Designing a nanobody against a Halobacteriovoraceae peptidoglycan-associated lipoprotein

This site on the peptidoglycan-associated lipoprotein from Halobacteriovoraceae posed a problem of mixed chemistry. Its strands exposed hydrophobic and polar side chains together, and its loops carried both charges. A binder had to cover the greasy patches while compensating polar groups for the water it displaced.

Target sequence: MDASDVDLELNADSDSGKTGPLQTVNFAYNSASLSSATKDKLRAAATFLKAASSVEVQVEGHCDERGGVQYNLALGERRAKAVRNYLVALGVSGSRISTISFGKERPVAFGHDESAWSQNRRGNFVITAK

Starting nanobody: QVQLVESGGGLVQPGGSLRLSCAASRSTLRPYSDGWYRQAPGKERESVASHRPGRSPIYADSVKGRFTISRDNAKNTVYLQMNSLKPEDTAVYYCTTAYVGGSFLSWGQGTQVTVSS

Modelled complex:
Amino acid sequence: MDASDVDLELNADSDSGKTGPLQTVNFAYNSASLSSATKDKLRAAATFLKAASSVEVQVEGHCDERGGVQYNLALGERRAKAVRNYLVALGVSGSRISTISFGKERPVAFGHDESAWSQNRRGNFVITAK
Amino acid sequence: QVQLVESGGGLVQPGGSLRLSCAASRSTLRPYSDGWYRQAPGKERESVASHRPGRSPIYADSVKGRFTISRDNAKNTVYLQMNSLKPEDTAVYYCTTAYVGGSFLSWGQGTQVTVSS
């Protein structure tokens, strides 16, 4: 995708589906490891970010409801940093990528089963500059 | 660091309404995500509502249709309108806000809501 053809809005986030090649990535339970599916998404994100040099993002780390607040704040941070570090390894400047953890405080799905939990274990991109 | 102060809690009968407010300290930081959480005695803190600019709010199933989150940017204040209150809504309510470029989630000290006849 040509970066000049993507119309990104400031503050748009990947959970909305409106951030083009920047797609929400998901994690397995209690893990910050990047799956092969996640790495595919991050390669596309890195390609886009390298072409769109003025775009800056914040990676949000998110968790499902299980576990304590402090534990999940730390897990969310590890998830966000794993995403950032992978993009940096792919050639995106680290100064363009900030991180934040929401822990379990911002679910996108409510429920007490895997169908909700799997959606909440995620890394979400937010456009912070363009 | 932005300080958040919740207010508007109190004692109310079942079926009643309350409007909670969350005022932020003076700041040049741009907010991009607001949330309300609650913690009942002996329970884990749970998300109630969240909101991003330009997006429809997200609500817990237990409050959907009864609670409304909103923001007044001119007053730098987030609101939670709570209607049709039930005893199960009894909790300390907390607000949180994330800011562009911030490395942490700001949150307040909480306000007590008690729903009892």

All structures and outcomes here are predictions from a structural model, plausible but untested by experiment. Numbering is sequential along each chain and follows no antibody scheme. Each variant was made from the best design so far, the incumbent, and compared with it.

T96S with L105V, both in CDR3, was predicted to be tolerated. Serine preserved the hydrogen bond from binder position 96 to target Arg106, as its hydroxyl would allow. The shorter valine lost leucine's contact with target Phe102, while binder Trp107 settled against target Glu105. Neither edit was kept.

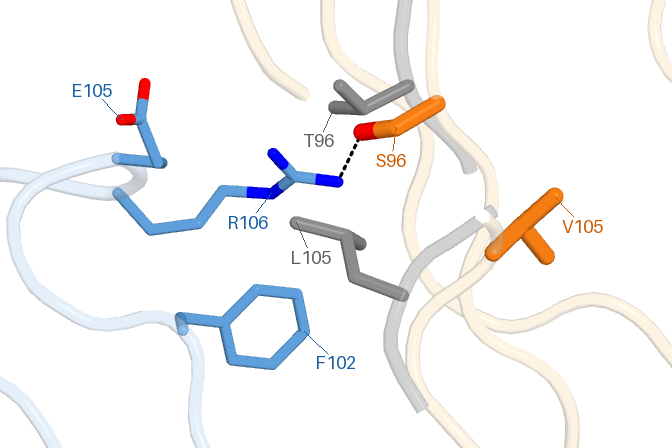
T96S and L105V near target Phe102, Glu105 and Arg106, with old side chains gray, new ones orange and target residues blue. Here and below, any dashes link polar atoms that lie close in one sampled model; only those that persist from model to model count as bonds in the text.

G35P in CDR1 was predicted to be severely damaging and was dropped. The glycine had only grazed target Arg106, and with proline the nanobody could not be placed reliably. Proline restricts the backbone and removes an amide hydrogen, so it may have disturbed the binder's fold.

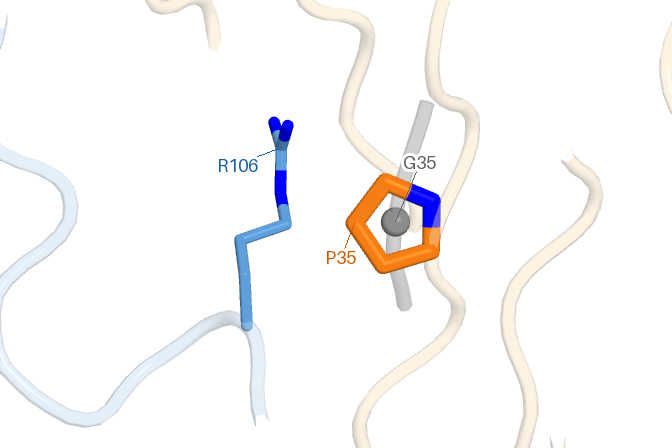
G35P beside target Arg106.

R30L in CDR1 left predicted binding about level and was not adopted. The arginine had rested on target Leu10 and hydrogen-bonded to Asn11, whereas leucine found no lasting partner. Those contacts apparently contributed little.

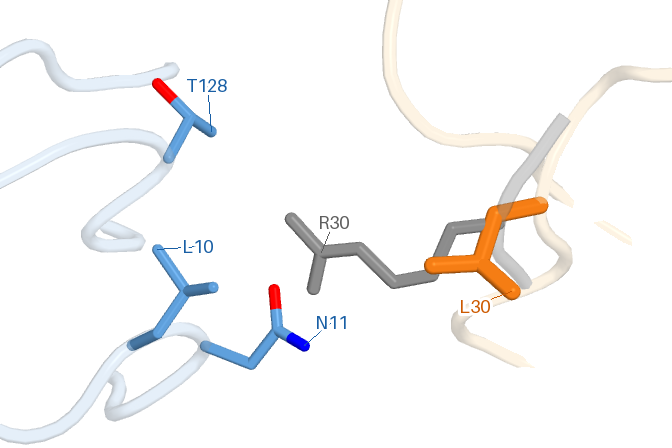
R30L with target Leu10, Asn11 and Thr128.

S50R in CDR2 with L105I in CDR3 gave a far poorer predicted binder, and both were discarded. Binder Ser50 had lain at the edge of target Arg106, and binder Leu105 against target Phe102. No dependable complex emerged. A bulky cation beside Arg106 was a plausible cause, but the isoleucine could not be excluded.

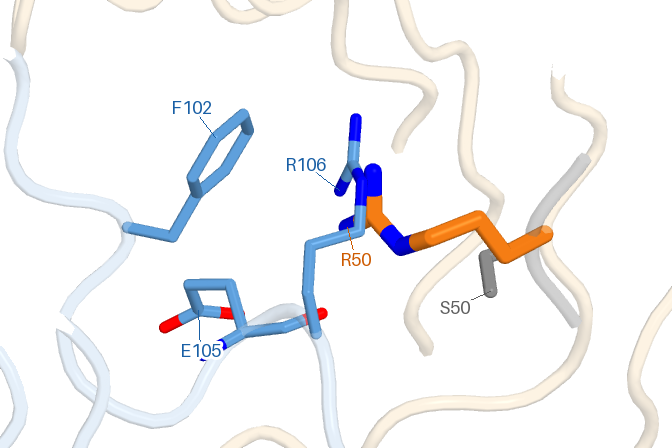
S50R laid onto the earlier design's pose, with target Phe102, Glu105 and Arg106.

R52Y in CDR2 with S103E in CDR3 was predicted to be advantageous. Binder Arg52 had formed a salt bridge with target Glu60 but sat near the like charge of target Arg122. Tyrosine hydrogen-bonded to Glu60 and lay against both it and target Asp13, perhaps satisfying the acid without that repulsion. The glutamate, like the serine, only brushed target Ile100. Elsewhere, the backbones of binder Gly54 and Gly101 gained hydrogen bonds to target Lys18 and Gln58, respectively. Both edits entered the incumbent.

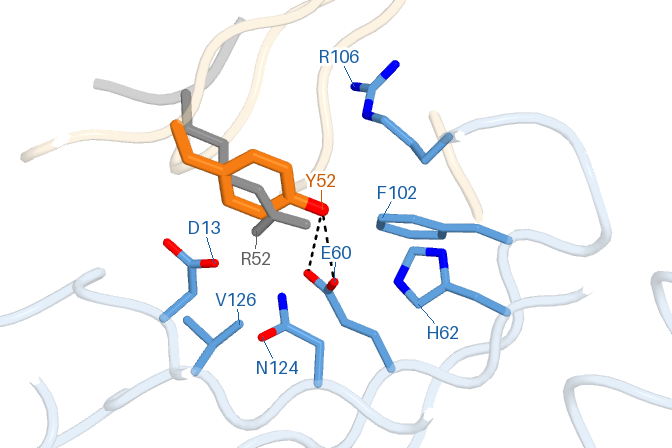
R52Y among target Asp13, Glu60, His62 and Arg106.

G102V in CDR3 produced a better predicted binder and was carried forward. Glycine had scarcely met target Gln58 and Ile100, but valine's backbone hydrogen-bonded to Gln58. Neighbouring binder Glu103 now engaged target Ser98 and Thr99, although the bond to target Lys18 was lost. Because valine's new contact came through its backbone, it may have helped by stiffening the loop in a suitable shape.

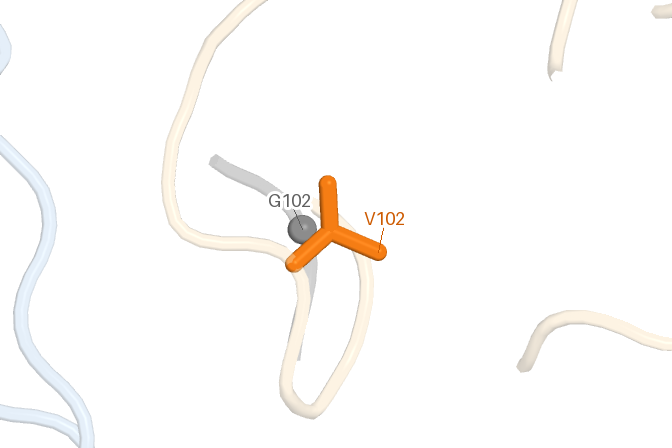
G102V, with no target residue near enough to be drawn.

I58L in CDR2 with E103D in CDR3 was predicted to be tolerated. Leucine covered target Val108 and Phe110 as isoleucine had. The shorter aspartate gave up glutamate's hold on target Ser98 and Thr99, while new CDR2 contacts, including a salt bridge from binder Arg55 to target Asp15, may have compensated. The incumbent stood.

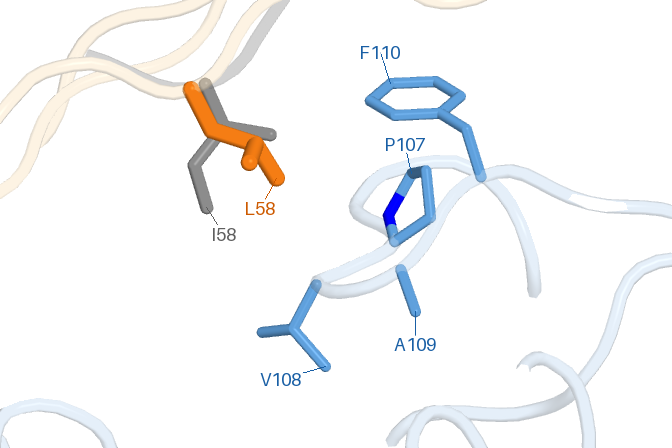
I58L with target Pro107, Val108 and Phe110.

S33D in CDR1 with E103S in CDR3 made a poorer predicted binder and was set aside. Aspartate turned a hydrogen bond with target Arg106 into a salt bridge and touched target Phe102. However, binder Ser103 lost the contacts with target Ser98 and Thr99, and binder Tyr52 lost its hydrogen bond to target Glu60. The new charge pair apparently did not repay these losses, though neither edit could be blamed alone.

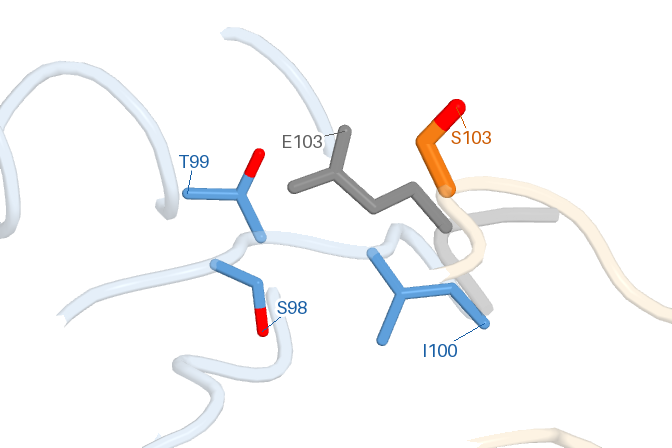
E103S with target Ser98, Thr99 and Ile100.

Y32F in CDR1 was predicted to be highly damaging, so tyrosine stayed. The ring still lay against target Asn11 and Val126, but the hydrogen bonds to target Gln58 and Glu60 vanished, as did the backbone bond from binder Gly101 to Gln58. Removing one hydroxyl probably left these polar groups covered yet short of partners.

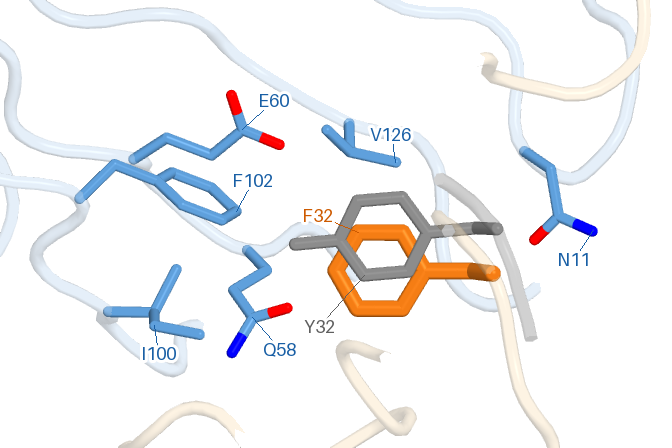
Y32F with target Asn11, Gln58, Glu60 and Val126.

G54L in CDR2 with G101K in CDR3 yielded a better predicted binder, which became the incumbent. Binder Gly54 had made no stable contact, whereas leucine reached target Glu9, Ala12 and Lys18. Lysine retained the backbone bond to target Gln58 and added a salt bridge to target Glu56. Binder Arg55 also paired with target Asp15, though it neared target Arg122. Added packing, charge pairing or both could explain the gain.

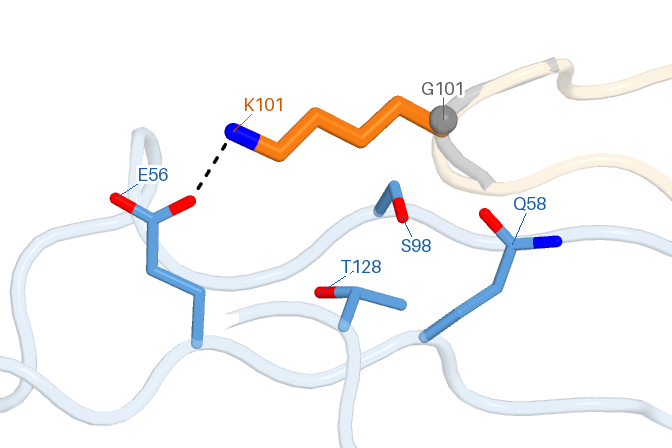
G101K with target Glu56, Gln58, Ser98 and Thr128.

Y52R, restoring the original CDR2 residue, was predicted to be damaging and was not kept. Arginine still touched target Asp13 and replaced tyrosine's hydrogen bond to target Glu60 with a salt bridge, but it lay close to target Arg106. Binder Leu54 also lost contact with target Lys18. This reversal isolated tyrosine's benefit and suggested that an acid flanked by arginines was better met by a neutral donor.

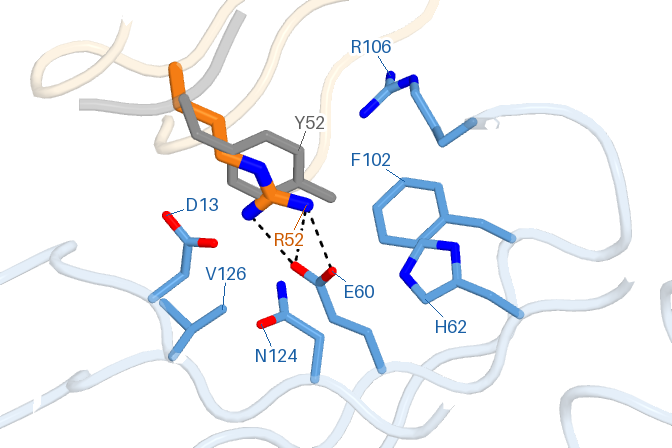
Y52R among target Asp13, Glu60, His62 and Arg106.

V100N with E103M, both in CDR3, gave a much poorer predicted binder and was rejected. Asparagine lost valine's packing against target Thr128, and methionine traded glutamate's contacts with target Ser98 and Thr99 for Ile100, Ser101 and Phe102. The nanobody shifted, and its Arg30 and Tyr32 parted from target Asn11. Either edit might have unseated it.

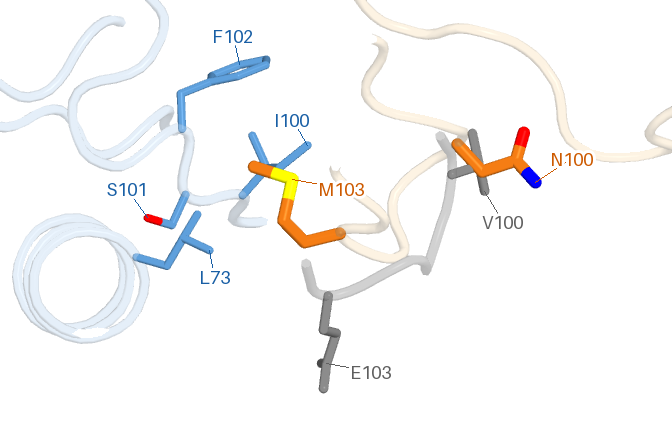
V100N and E103M with the old binder laid onto the new pose, near target Ile100, Ser101 and Phe102.

G35S in CDR1 with L105N in CDR3 was predicted to be tolerated. Serine, like glycine, made only glancing contact with target Arg106. Asparagine gave up leucine's packing against target Ile100, stayed on Phe102 and hydrogen-bonded to the backbone of Ser101. Target Arg106 exchanged a hydrogen bond with binder Tyr37 for one with binder Tyr52. The changes seemed to balance, and the incumbent remained.

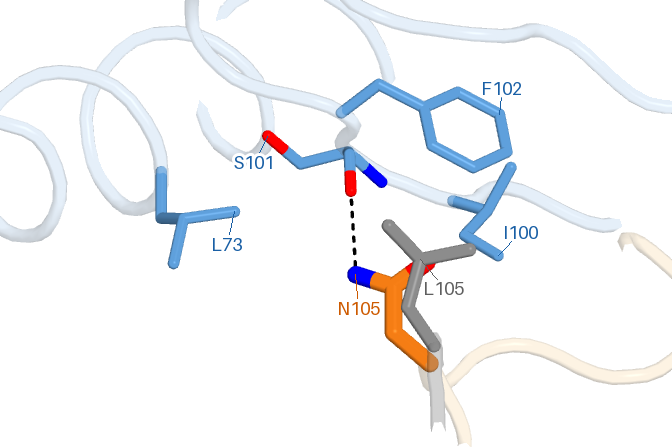
L105N with target Leu73, Ile100, Ser101 and Phe102.

G35Q in CDR1 with V100E in CDR3 was predicted to be strongly damaging, and neither was retained. The glycine had bordered target Arg106 and the valine had rested on target Thr128, but the variant had no credible docked arrangement. Crowding at binder position 35 and a charge replacing the hydrophobic valine were both possible causes.

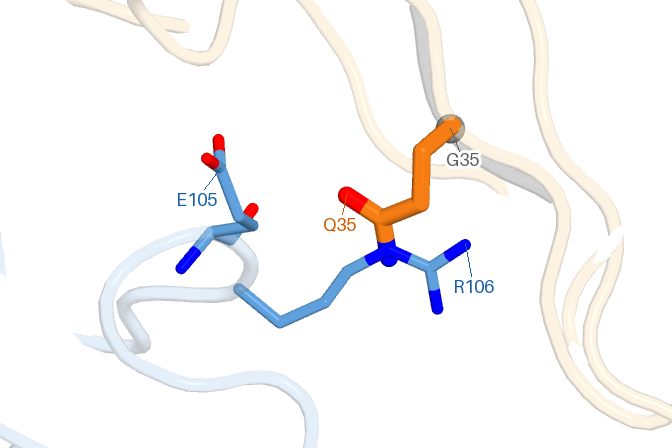
G35Q laid onto the earlier design's pose, with target Glu105 and Arg106.

R55I with I58P, both in CDR2, made a poorer predicted binder and was dropped. Binder Ile55 still lay against target Asp15 and Ser16 but could not form arginine's salt bridges to Asp13 and Asp15. Proline kept the contact with target Phe110 and lost Val108. Either loss, or proline's backbone constraint, could have been responsible.

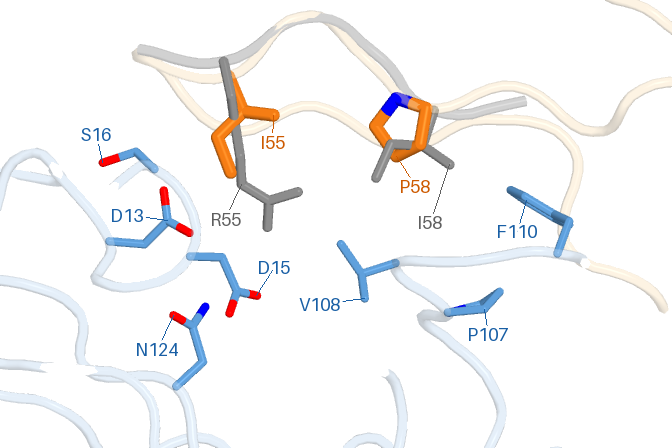
R55I and I58P with target Asp13, Asp15, Ser16, Val108 and Phe110.

The best design carried R52Y, G54L, G101K, G102V and S103E. It was a far better predicted binder than the starting nanobody, with a confidently modelled interface.

Final sequence: QVQLVESGGGLVQPGGSLRLSCAASRSTLRPYSDGWYRQAPGKERESVASHYPLRSPIYADSVKGRFTISRDNAKNTVYLQMNSLKPEDTAVYYCTTAYVKVEFLSWGQGTQVTVSS

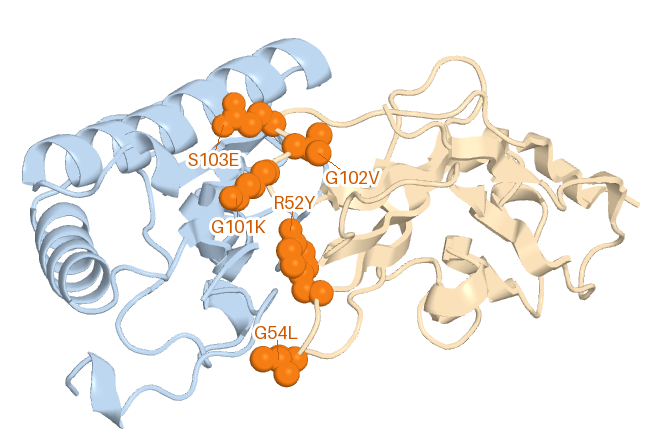
The whole final complex, with the target pale blue, the binder pale orange and side chains that differ from the start as orange spheres.

The predictions favored neutral hydrogen-bonding aromatics over the target's strands: binder Tyr32 against target Gln58 and Glu60, and binder Tyr52 against Glu60. Valine was also preferred to glycine at binder position 102. With less certainty, since the edits came in pairs, they favored binder Arg55 and Lys101 opposite outlying target acids, Glu103 reaching target Thr99, and aliphatic side chains at binder positions 54, 58 and 100. Framework Tyr37, Glu44 and Arg45 met the charged target loop from Lys104 to Arg106 but were never varied. Binder positions 30 and 105 accepted some substitutions.

The predictions disfavored removing the hydroxyl of binder Tyr32, placing arginine at 52 and putting proline at 35. Paired edits also cast doubt on arginine at 50, polar residues at 100 and glutamine at 35, where only the small glycine and serine appeared in designs that held up.